Reading an antibody interface with the antitoxin VbhA domain

The target is an antitoxin VbhA domain-containing protein: MNVHSRRPDRSPEAIEKRRKAVEQARAANIRQGYVHDPVLEAANARYVAGDITTEEFREEMLARFKRA

The starting binder is an antibody Fv: VH: EVQLVESGGGLVQPGGSLRLSCAASGFTFSSYSMNWVRQAPGKGLEWVGEILSKVNGGTTHYAESVKGRFTISRDDSKNSLYLQMNSLKTEDTAVYYCARNNFKFSSTSDSDYPMNPWGQGTTVTVSS VL: DIVMTQTPLSLSVTPGQPASISCKSSQSLQDYFRTNFLNWVLQKPGQSPQRLIYEASNRFSGVPDRFSGSGSGTDFTLKISRVEAEDVGVYYCMQLFQLYTFGQGTKLEIK

Predicted starting complex, target first:
Amino acid sequence: MNVHSRRPDRSPEAIEKRRKAVEQARAANIRQGYVHDPVLEAANARYVAGDITTEEFREEMLARFKRA
Amino acid sequence: EVQLVESGGGLVQPGGSLRLSCAASGFTFSSYSMNWVRQAPGKGLEWVGEILSKVNGGTTHYAESVKGRFTISRDDSKNSLYLQMNSLKTEDTAVYYCARNNFKFSSTSDSDYPMNPWGQGTTVTVSS
Amino acid sequence: DIVMTQTPLSLSVTPGQPASISCKSSQSLQDYFRTNFLNWVLQKPGQSPQRLIYEASNRFSGVPDRFSGSGSGTDFTLKISRVEAEDVGVYYCMQLFQLYTFGQGTKLEIK
């Protein structure tokens, strides 16, 4: 069982807040050297929509990039 | 071997123009975003601007101190980065470095390590 | 604009002793994912800058493990556990969360 199992807020306000946060982070990651990655962008979309929590997002991305 | 070699520096009068070049070799230039950073004599590092790789949109951003006067461009077929400097001021006097961004999320490049992605610099002196 | 403030601006260290450099930002450099967009760069005498640390705490390849970075949000620290003669130079923190800004630099000397 995921100790962070509460589902994210799906109100329009919460979705917009997460969208802005993703856009800000994308710009900063590009400065660090991020190249467009369809898998990351799909996970971003799920995070914005509230389909996954921040912790689920982190777990997916750490698995993807730690194994690279 | 990864190299970034700046050229085109020199002495110029205030109000003049100068074009700097940065020749890249030893890596896939088109995959990287590039930066210009300058250092005035006896001073610290100052970011001038960036140009993103094509895959990240190819767009440019500039420090407020140079916006409207400086233009960054790149030619991926020539592995070259450029800085066009117009309306030069004495405060633009500096050593100008080109620098490559890191490749954070690419699985395709072994060349991200251990290299230092800064050139050796070219000197611009703006004096009447 | 994000202002980066380093302290001290100069320090003199006996070889083999530790050194610590502080970097503070006027705004948080941490994103929603808790990534801190703070890098450290070293410029040795007569050389161009070289990269040391990315995302506050990660060493770039080839950087000795005596260098470590820590901190989050607005407060960051670079530590050198045992200073060597080759470590002489000016250390800059750099934020890349909102465009780019360098700190003023900290000159490290051997005494």
């Amino acid at each position: 069982m995921n100790v962070h199992s509460r589902r994210p807020d799906r109100s329009p306000e919460a979705i917009e807040k997460r969208r802005k946060a993703v856009e800000q982070a994308r710009a900063a990651n590009i400065r660090q050297g991020y190249v467009h990655d369809p898998v990351l962008e799909a996970a971003n979309a799920r995070y914005v929509a509230g389909d996954i929590t921040t912790e689920e997002f982190r777990e997916e991305m750490l698995a993807r990039f730690k194994r690279a | 071997e990864v190299q970034l070699v700046e050229s085109g520096g020199g002495l110029v009068q205030p109000g003049g123009s100068l074009r700097l070049s940065c020749a890249a070799s030893g890596f896939t230039f088109s995959s990287y975003s590039m930066n210009w950073v300058r250092q005035a004599p006896g001073k610290g590092l100052e970011w001038v601007g960036e140009i993103l790789s094509k895959v990240n949109g190819g767009t440019t951003h500039y420090a407020e101190s140079v916006k409207g006067r400086f233009t960054i461009s790149r030619d991926d077929s020539k592995n070259s980065l450029y800085l066009q400097m117009n309306s030069l001021k004495t405060e633009d006097t500096a050593v100008y470095y080109c620098a490559r961004n890191n490749f954070k999320f690419s699985s395709t490049s072994d060349s991200d390590y251990p290299m230092n992605p800064w050139g050796q610099g070219t000197t611009v002196t703006v004096s009447s | 604009d994000i202002v980066m403030t380093q302290t001290p601006l100069s320090l003199s260290v006996t070889p083999g002793q530790p050194a610590s450099i502080s970097c503070k930002s006027s705004q948080s450099l941490q994103d929603y994912f808790r990534t801190n967009f703070l890098n450290w760069v070293l410029q040795k005498p007569g050389q161009s800058p070289q990269r040391l640390i990315y995302e506050a705490s990660n060493r770039f390849s080839g950087v000795p493990d005596r260098f470590s970075g820590s901190g989050s949000g607005t407060d960051f620290t670079l530590k050198i556990s045992r200073v060597e003669a080759e470590d002489v130079g000016v250390y800059y923190c750099m934020q890349l969360f909102q465009l780019y800004t360098f700190g003023q630099g900290t000159k490290l000397e051997i005494k």

The site is mostly helical. It takes in a helix face from A21 to Q32, a loop from G33 to V35, and further helical residues including N44, Y47, E55, F57 and R58. Antibody residues are labelled VH or VL here, and unlabelled ones belong to the target. Numbering runs sequentially along each chain. All structures and outcomes come from computation, not from experiment.

Each variant is built on the running best, initially the starting Fv, and a replacement carries forward only if its variant ranks higher.

Swapped into the starting Fv, F to G at VL position 97 impairs predicted binding. The phenylalanine, in CDR-L3, rests against Q24 and A28. Glycine has no side chain to cover that patch, a plausible cost, but the variant's placement is too uncertain to read contacts from.

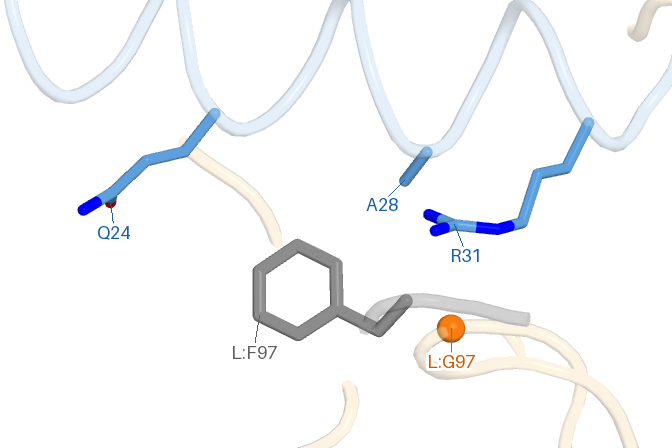
F to G at VL position 97, with the old side chain in gray, the new residue in orange, and target Q24, A28 and R31 in blue. The close-ups each come from a single predicted structure, whose polar contacts are dashed; the discussion ignores those that don't recur across predictions.

The sequence containing Y to P at VL position 100 is predicted to bind more tightly, and becomes the running best. The tyrosine lies against R31, whereas proline makes no lasting contact with the target. The contacts do not explain the gain, though proline may favor a useful shape of CDR-L3.

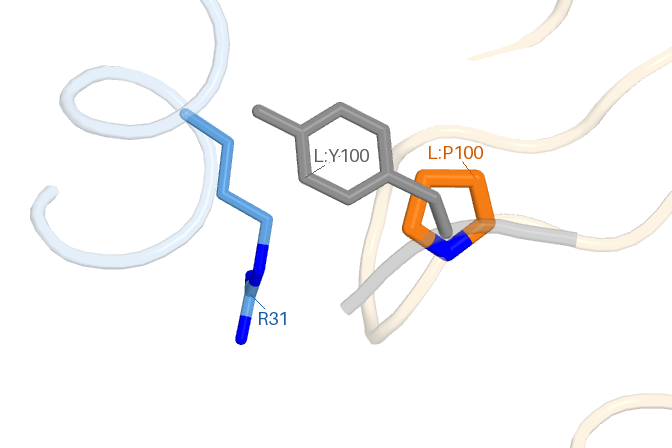
Y to P at VL position 100, with target R31.

The computed outcome of F to I at VL position 37 is a large loss. This CDR-L1 ring covers A28, N29 and Q32. Isoleucine only grazes A28 and Q32, and VL D31 loses its contact with A25. A short, branched side chain probably cannot span the helix face as a ring does.

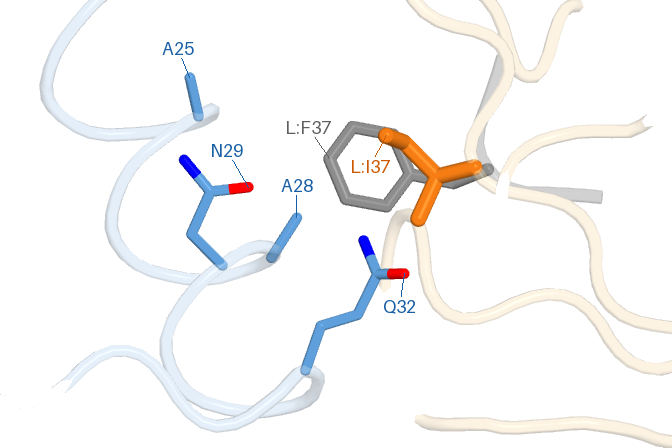
F to I at VL position 37, with target A25, A28, N29 and Q32.

Placed in the running best, D to M at VL position 31 sharply weakens modelled binding. The aspartate sits against A25, and with methionine no reliable arrangement of the complex emerges. The small polar residue may fit a tight space or help shape CDR-L1, but the cause is unclear.

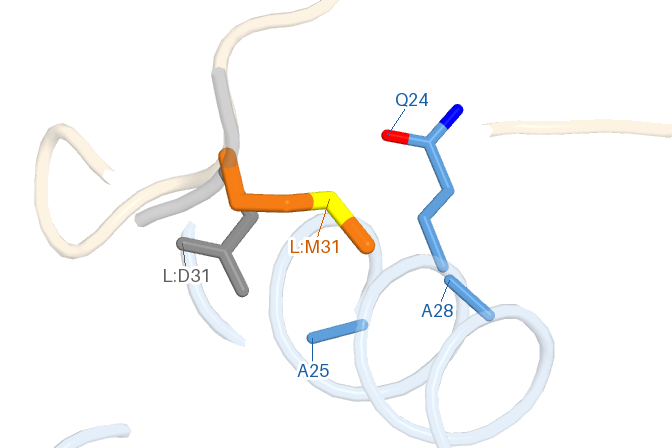
D to M at VL position 31, with target Q24, A25 and A28.

The variant with S to I at VH position 33 is expected to bind more loosely. The serine, in CDR-H1, hydrogen-bonds to the backbone of I30. Isoleucine trades that bond for packing against I30 and R31, and VH N101 also settles against R31. The added contact apparently does not repay the lost bond.

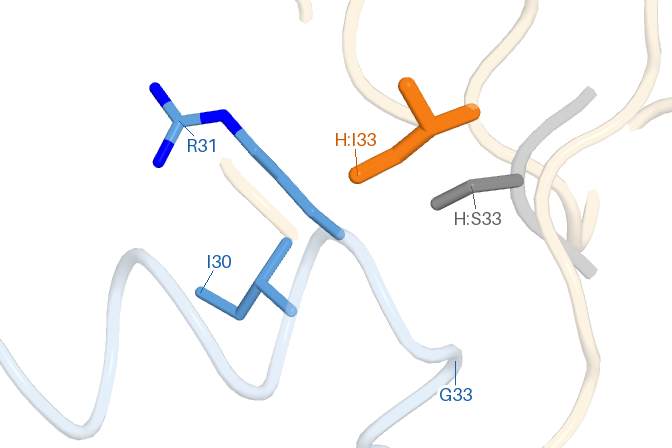
S to I at VH position 33, with target I30, R31 and G33.

For Y to I at VL position 32, the predicted result is a loss. This CDR-L1 tyrosine nestles among A21, V22, A25, Y47 and F57 and hydrogen-bonds to N44. Isoleucine keeps A21, Y47 and F57 and gains a backbone hydrogen bond to R58 as VL F33 loses its own. Contacts also change elsewhere, but poorer filling of the pocket and the missing N44 bond are likely costs.

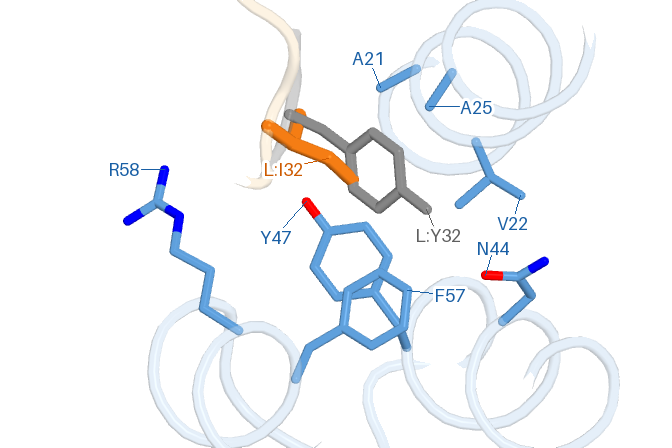
Y to I at VL position 32, with target A21, V22, A25, N44, Y47, F57 and R58.

Introducing F to M at VL position 37 lowers predicted binding. Where the ring covers A28, N29 and Q32, methionine just brushes Q32, and VL D31 again loses A25. The penalty is smaller than with isoleucine, perhaps because methionine is more flexible, but hydrophobic character alone seems insufficient here.

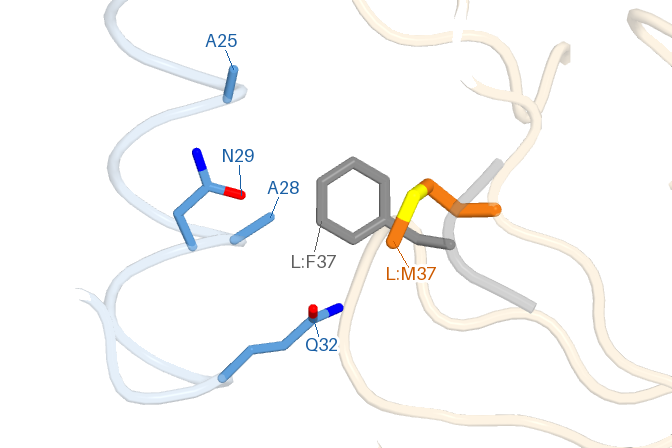
F to M at VL position 37, with target A25, A28, N29 and Q32.

The sequence carrying F to E at VL position 97 is modelled as a looser binder. Packing against Q24 gives way to a hydrogen bond with it, and VH N102 gains a backbone-to-backbone bond with Q32. Exposed hydrogen bonds compete with water, so these may be worth less than the ring's broad surface.

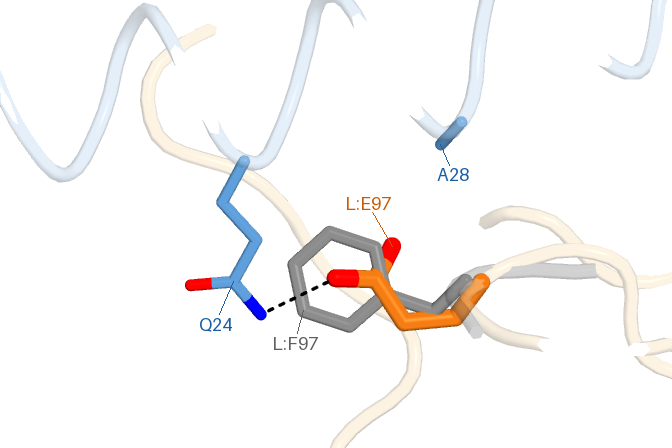
F to E at VL position 97, with target Q24 and A28.

The effect of S to D at VH position 33 is a drop in computed binding. Aspartate loses the bond to the I30 backbone and hardly meets that residue. The antibody shifts, gaining contacts that include a bond from VL N39 to Q32, but losing others, among them the bond from VH N56 to the Y34 backbone. Neither aspartate nor isoleucine can donate a side-chain hydrogen bond as serine does, which could explain both results.

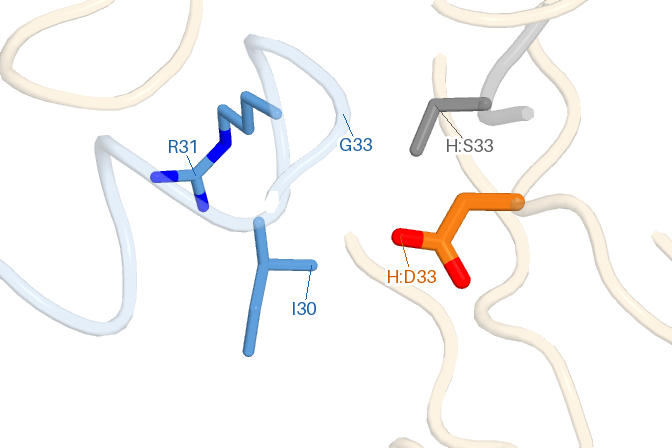
S to D at VH position 33, with target I30, R31 and G33.

Swapped into the running best, F to L at VL position 33 boosts predicted binding, and is kept alongside VL P100. The phenylalanine, in CDR-L1, touches F57, R58, M61 and L62. Leucine touches only F57 and R58, retaining the backbone hydrogen bond to R58, while VH N101 loses contact with Q32. Shedding contacts does not itself explain a gain, though the smaller side chain may sit more easily against this helix.

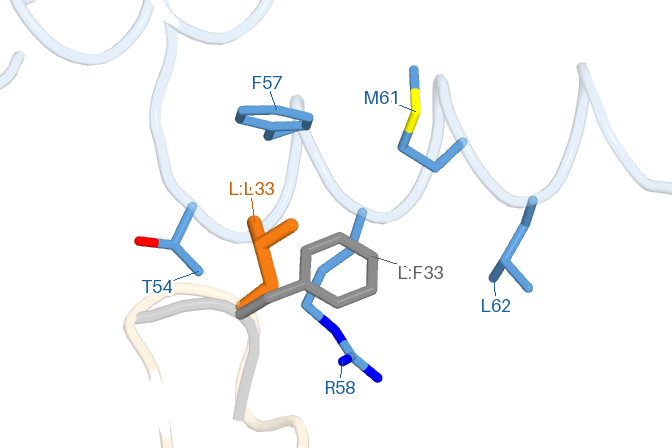
F to L at VL position 33, with target T54, F57, R58, M61 and L62.

With Y to L at VL position 32, the antibody is predicted to bind less tightly. Leucine reaches A21, V22, Y47 and F57 and takes over the backbone bond to R58 from VL L33, but it misses A25 and cannot bond to N44. As with isoleucine, retaining much of the nonpolar contact appears not to be enough.

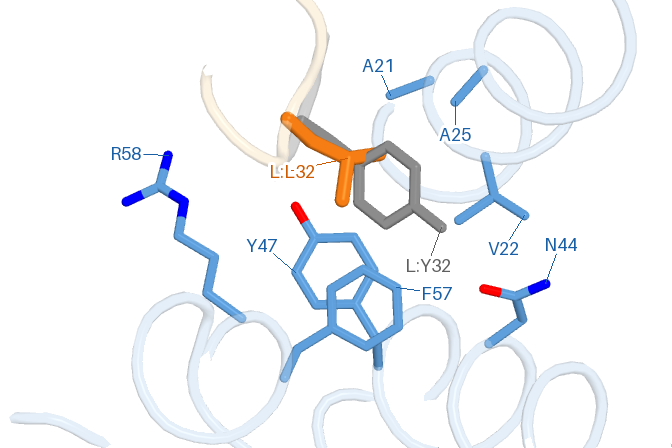
Y to L at VL position 32, with target A21, V22, A25, N44, Y47, F57 and R58.

The joint outcome of N to W at VH position 56 and R to D at VL position 34 is a predicted loss. In CDR-H2, tryptophan preserves the asparagine's contact with I30 and its bond to the Y34 backbone, and adds packing against R26, Y34 and H36, while VH V55 loses V35. In CDR-L1, the arginine forms a salt bridge with E55 but lies near the like-charged R58, whereas aspartate pairs with R58 instead. Both replacements look reasonable from their contacts, and neither can be singled out as the cause.

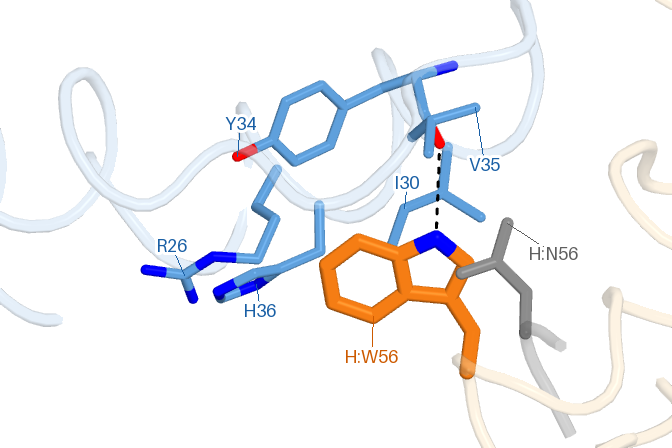
N to W at VH position 56, with target R26, I30, Y34, V35 and H36.

Putting Y to N at VL position 32 into the running best greatly impairs modelled binding. Of the tyrosine's partners only Y47 remains, although VL L33 picks up M61. Asparagine is polar but probably too short to reach N44, and it lacks the nonpolar bulk that seems to limit the damage with leucine and isoleucine.

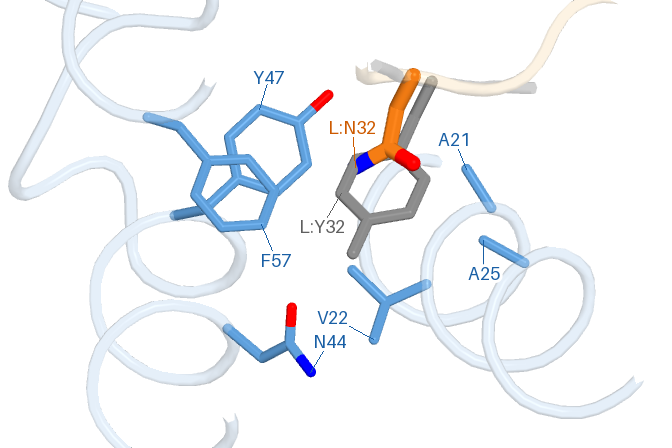
Y to N at VL position 32, with target A21, V22, A25, N44, Y47 and F57.

The sequence containing both F to L at VH position 103 and F to Y at VL position 37 is predicted to bind more tightly, so both carry forward. In CDR-H3, leucine lies against G33 just as phenylalanine does. The tyrosine keeps a ring over A28 and N29 and adds a hydrogen bond to N29, while VH K104 gains contact with Q32. The new bond is an appealing explanation, but the gain belongs to the pair.

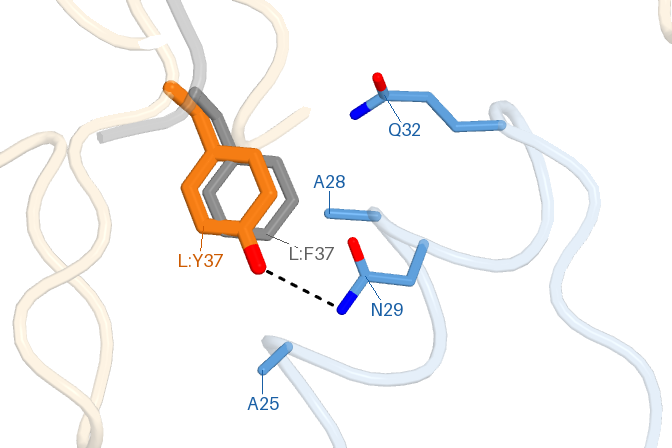
F to Y at VL position 37, with target A25, A28, N29 and Q32.

The computed result of F to S at VL position 97 is weaker binding. Serine gives up the packing against Q24 and only skims A28 and R31, although VH L52 gains contact with I30. Together with glycine and glutamate, it suggests that this position needs a large nonpolar surface.

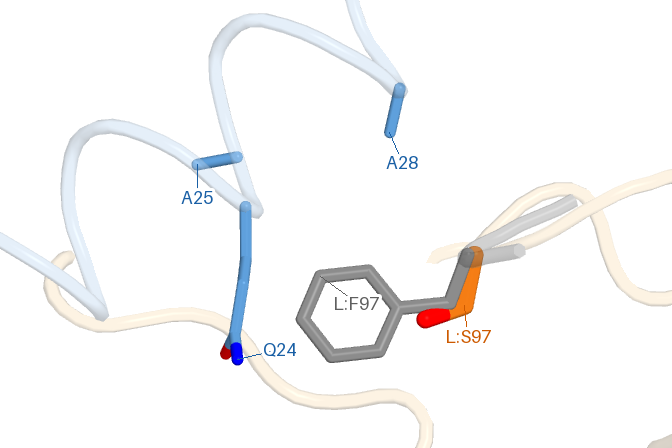
F to S at VL position 97, with target Q24, A25 and A28.

The best design overall is: VH: EVQLVESGGGLVQPGGSLRLSCAASGFTFSSYSMNWVRQAPGKGLEWVGEILSKVNGGTTHYAESVKGRFTISRDDSKNSLYLQMNSLKTEDTAVYYCARNNLKFSSTSDSDYPMNPWGQGTTVTVSS VL: DIVMTQTPLSLSVTPGQPASISCKSSQSLQDYLRTNYLNWVLQKPGQSPQRLIYEASNRFSGVPDRFSGSGSGTDFTLKISRVEAEDVGVYYCMQLFQLPTFGQGTKLEIK

It differs from the start by VH L103 and by VL L33, VL Y37 and VL P100. Its predicted binding is far better, and its interface is modelled with confidence.

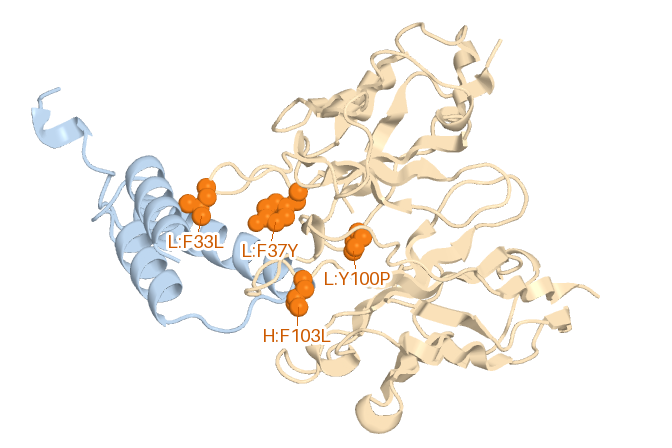
The whole final complex, with the target in pale blue, the binder in pale orange, and side chains that differ from the start as orange spheres.

Against this target, the predictions favor aromatic side chains along the helix from A21 to Q32. VL Y32 fills the pocket beside Y47 and F57 while bonding to N44, VL Y37 covers A28 and bonds to N29, and VL F97 lies over Q24. Around those rings, they favor aspartate at VL position 31, leucine at VL position 33 against F57 and R58, and proline at VL position 100.

On the VH side, the predictions prefer a small hydrogen-bond donor, serine, at position 33. In the final model VH E50 forms a salt bridge with R31, and VH N56, VH N101 and VH K104 bond to the target's backbone, though none of these is tested alone. The replacements to avoid are those that strip the rings from VL positions 32, 37 and 97, put methionine at VL position 31, or bring bulk or negative charge to VH position 33, even when they offer new contacts in return.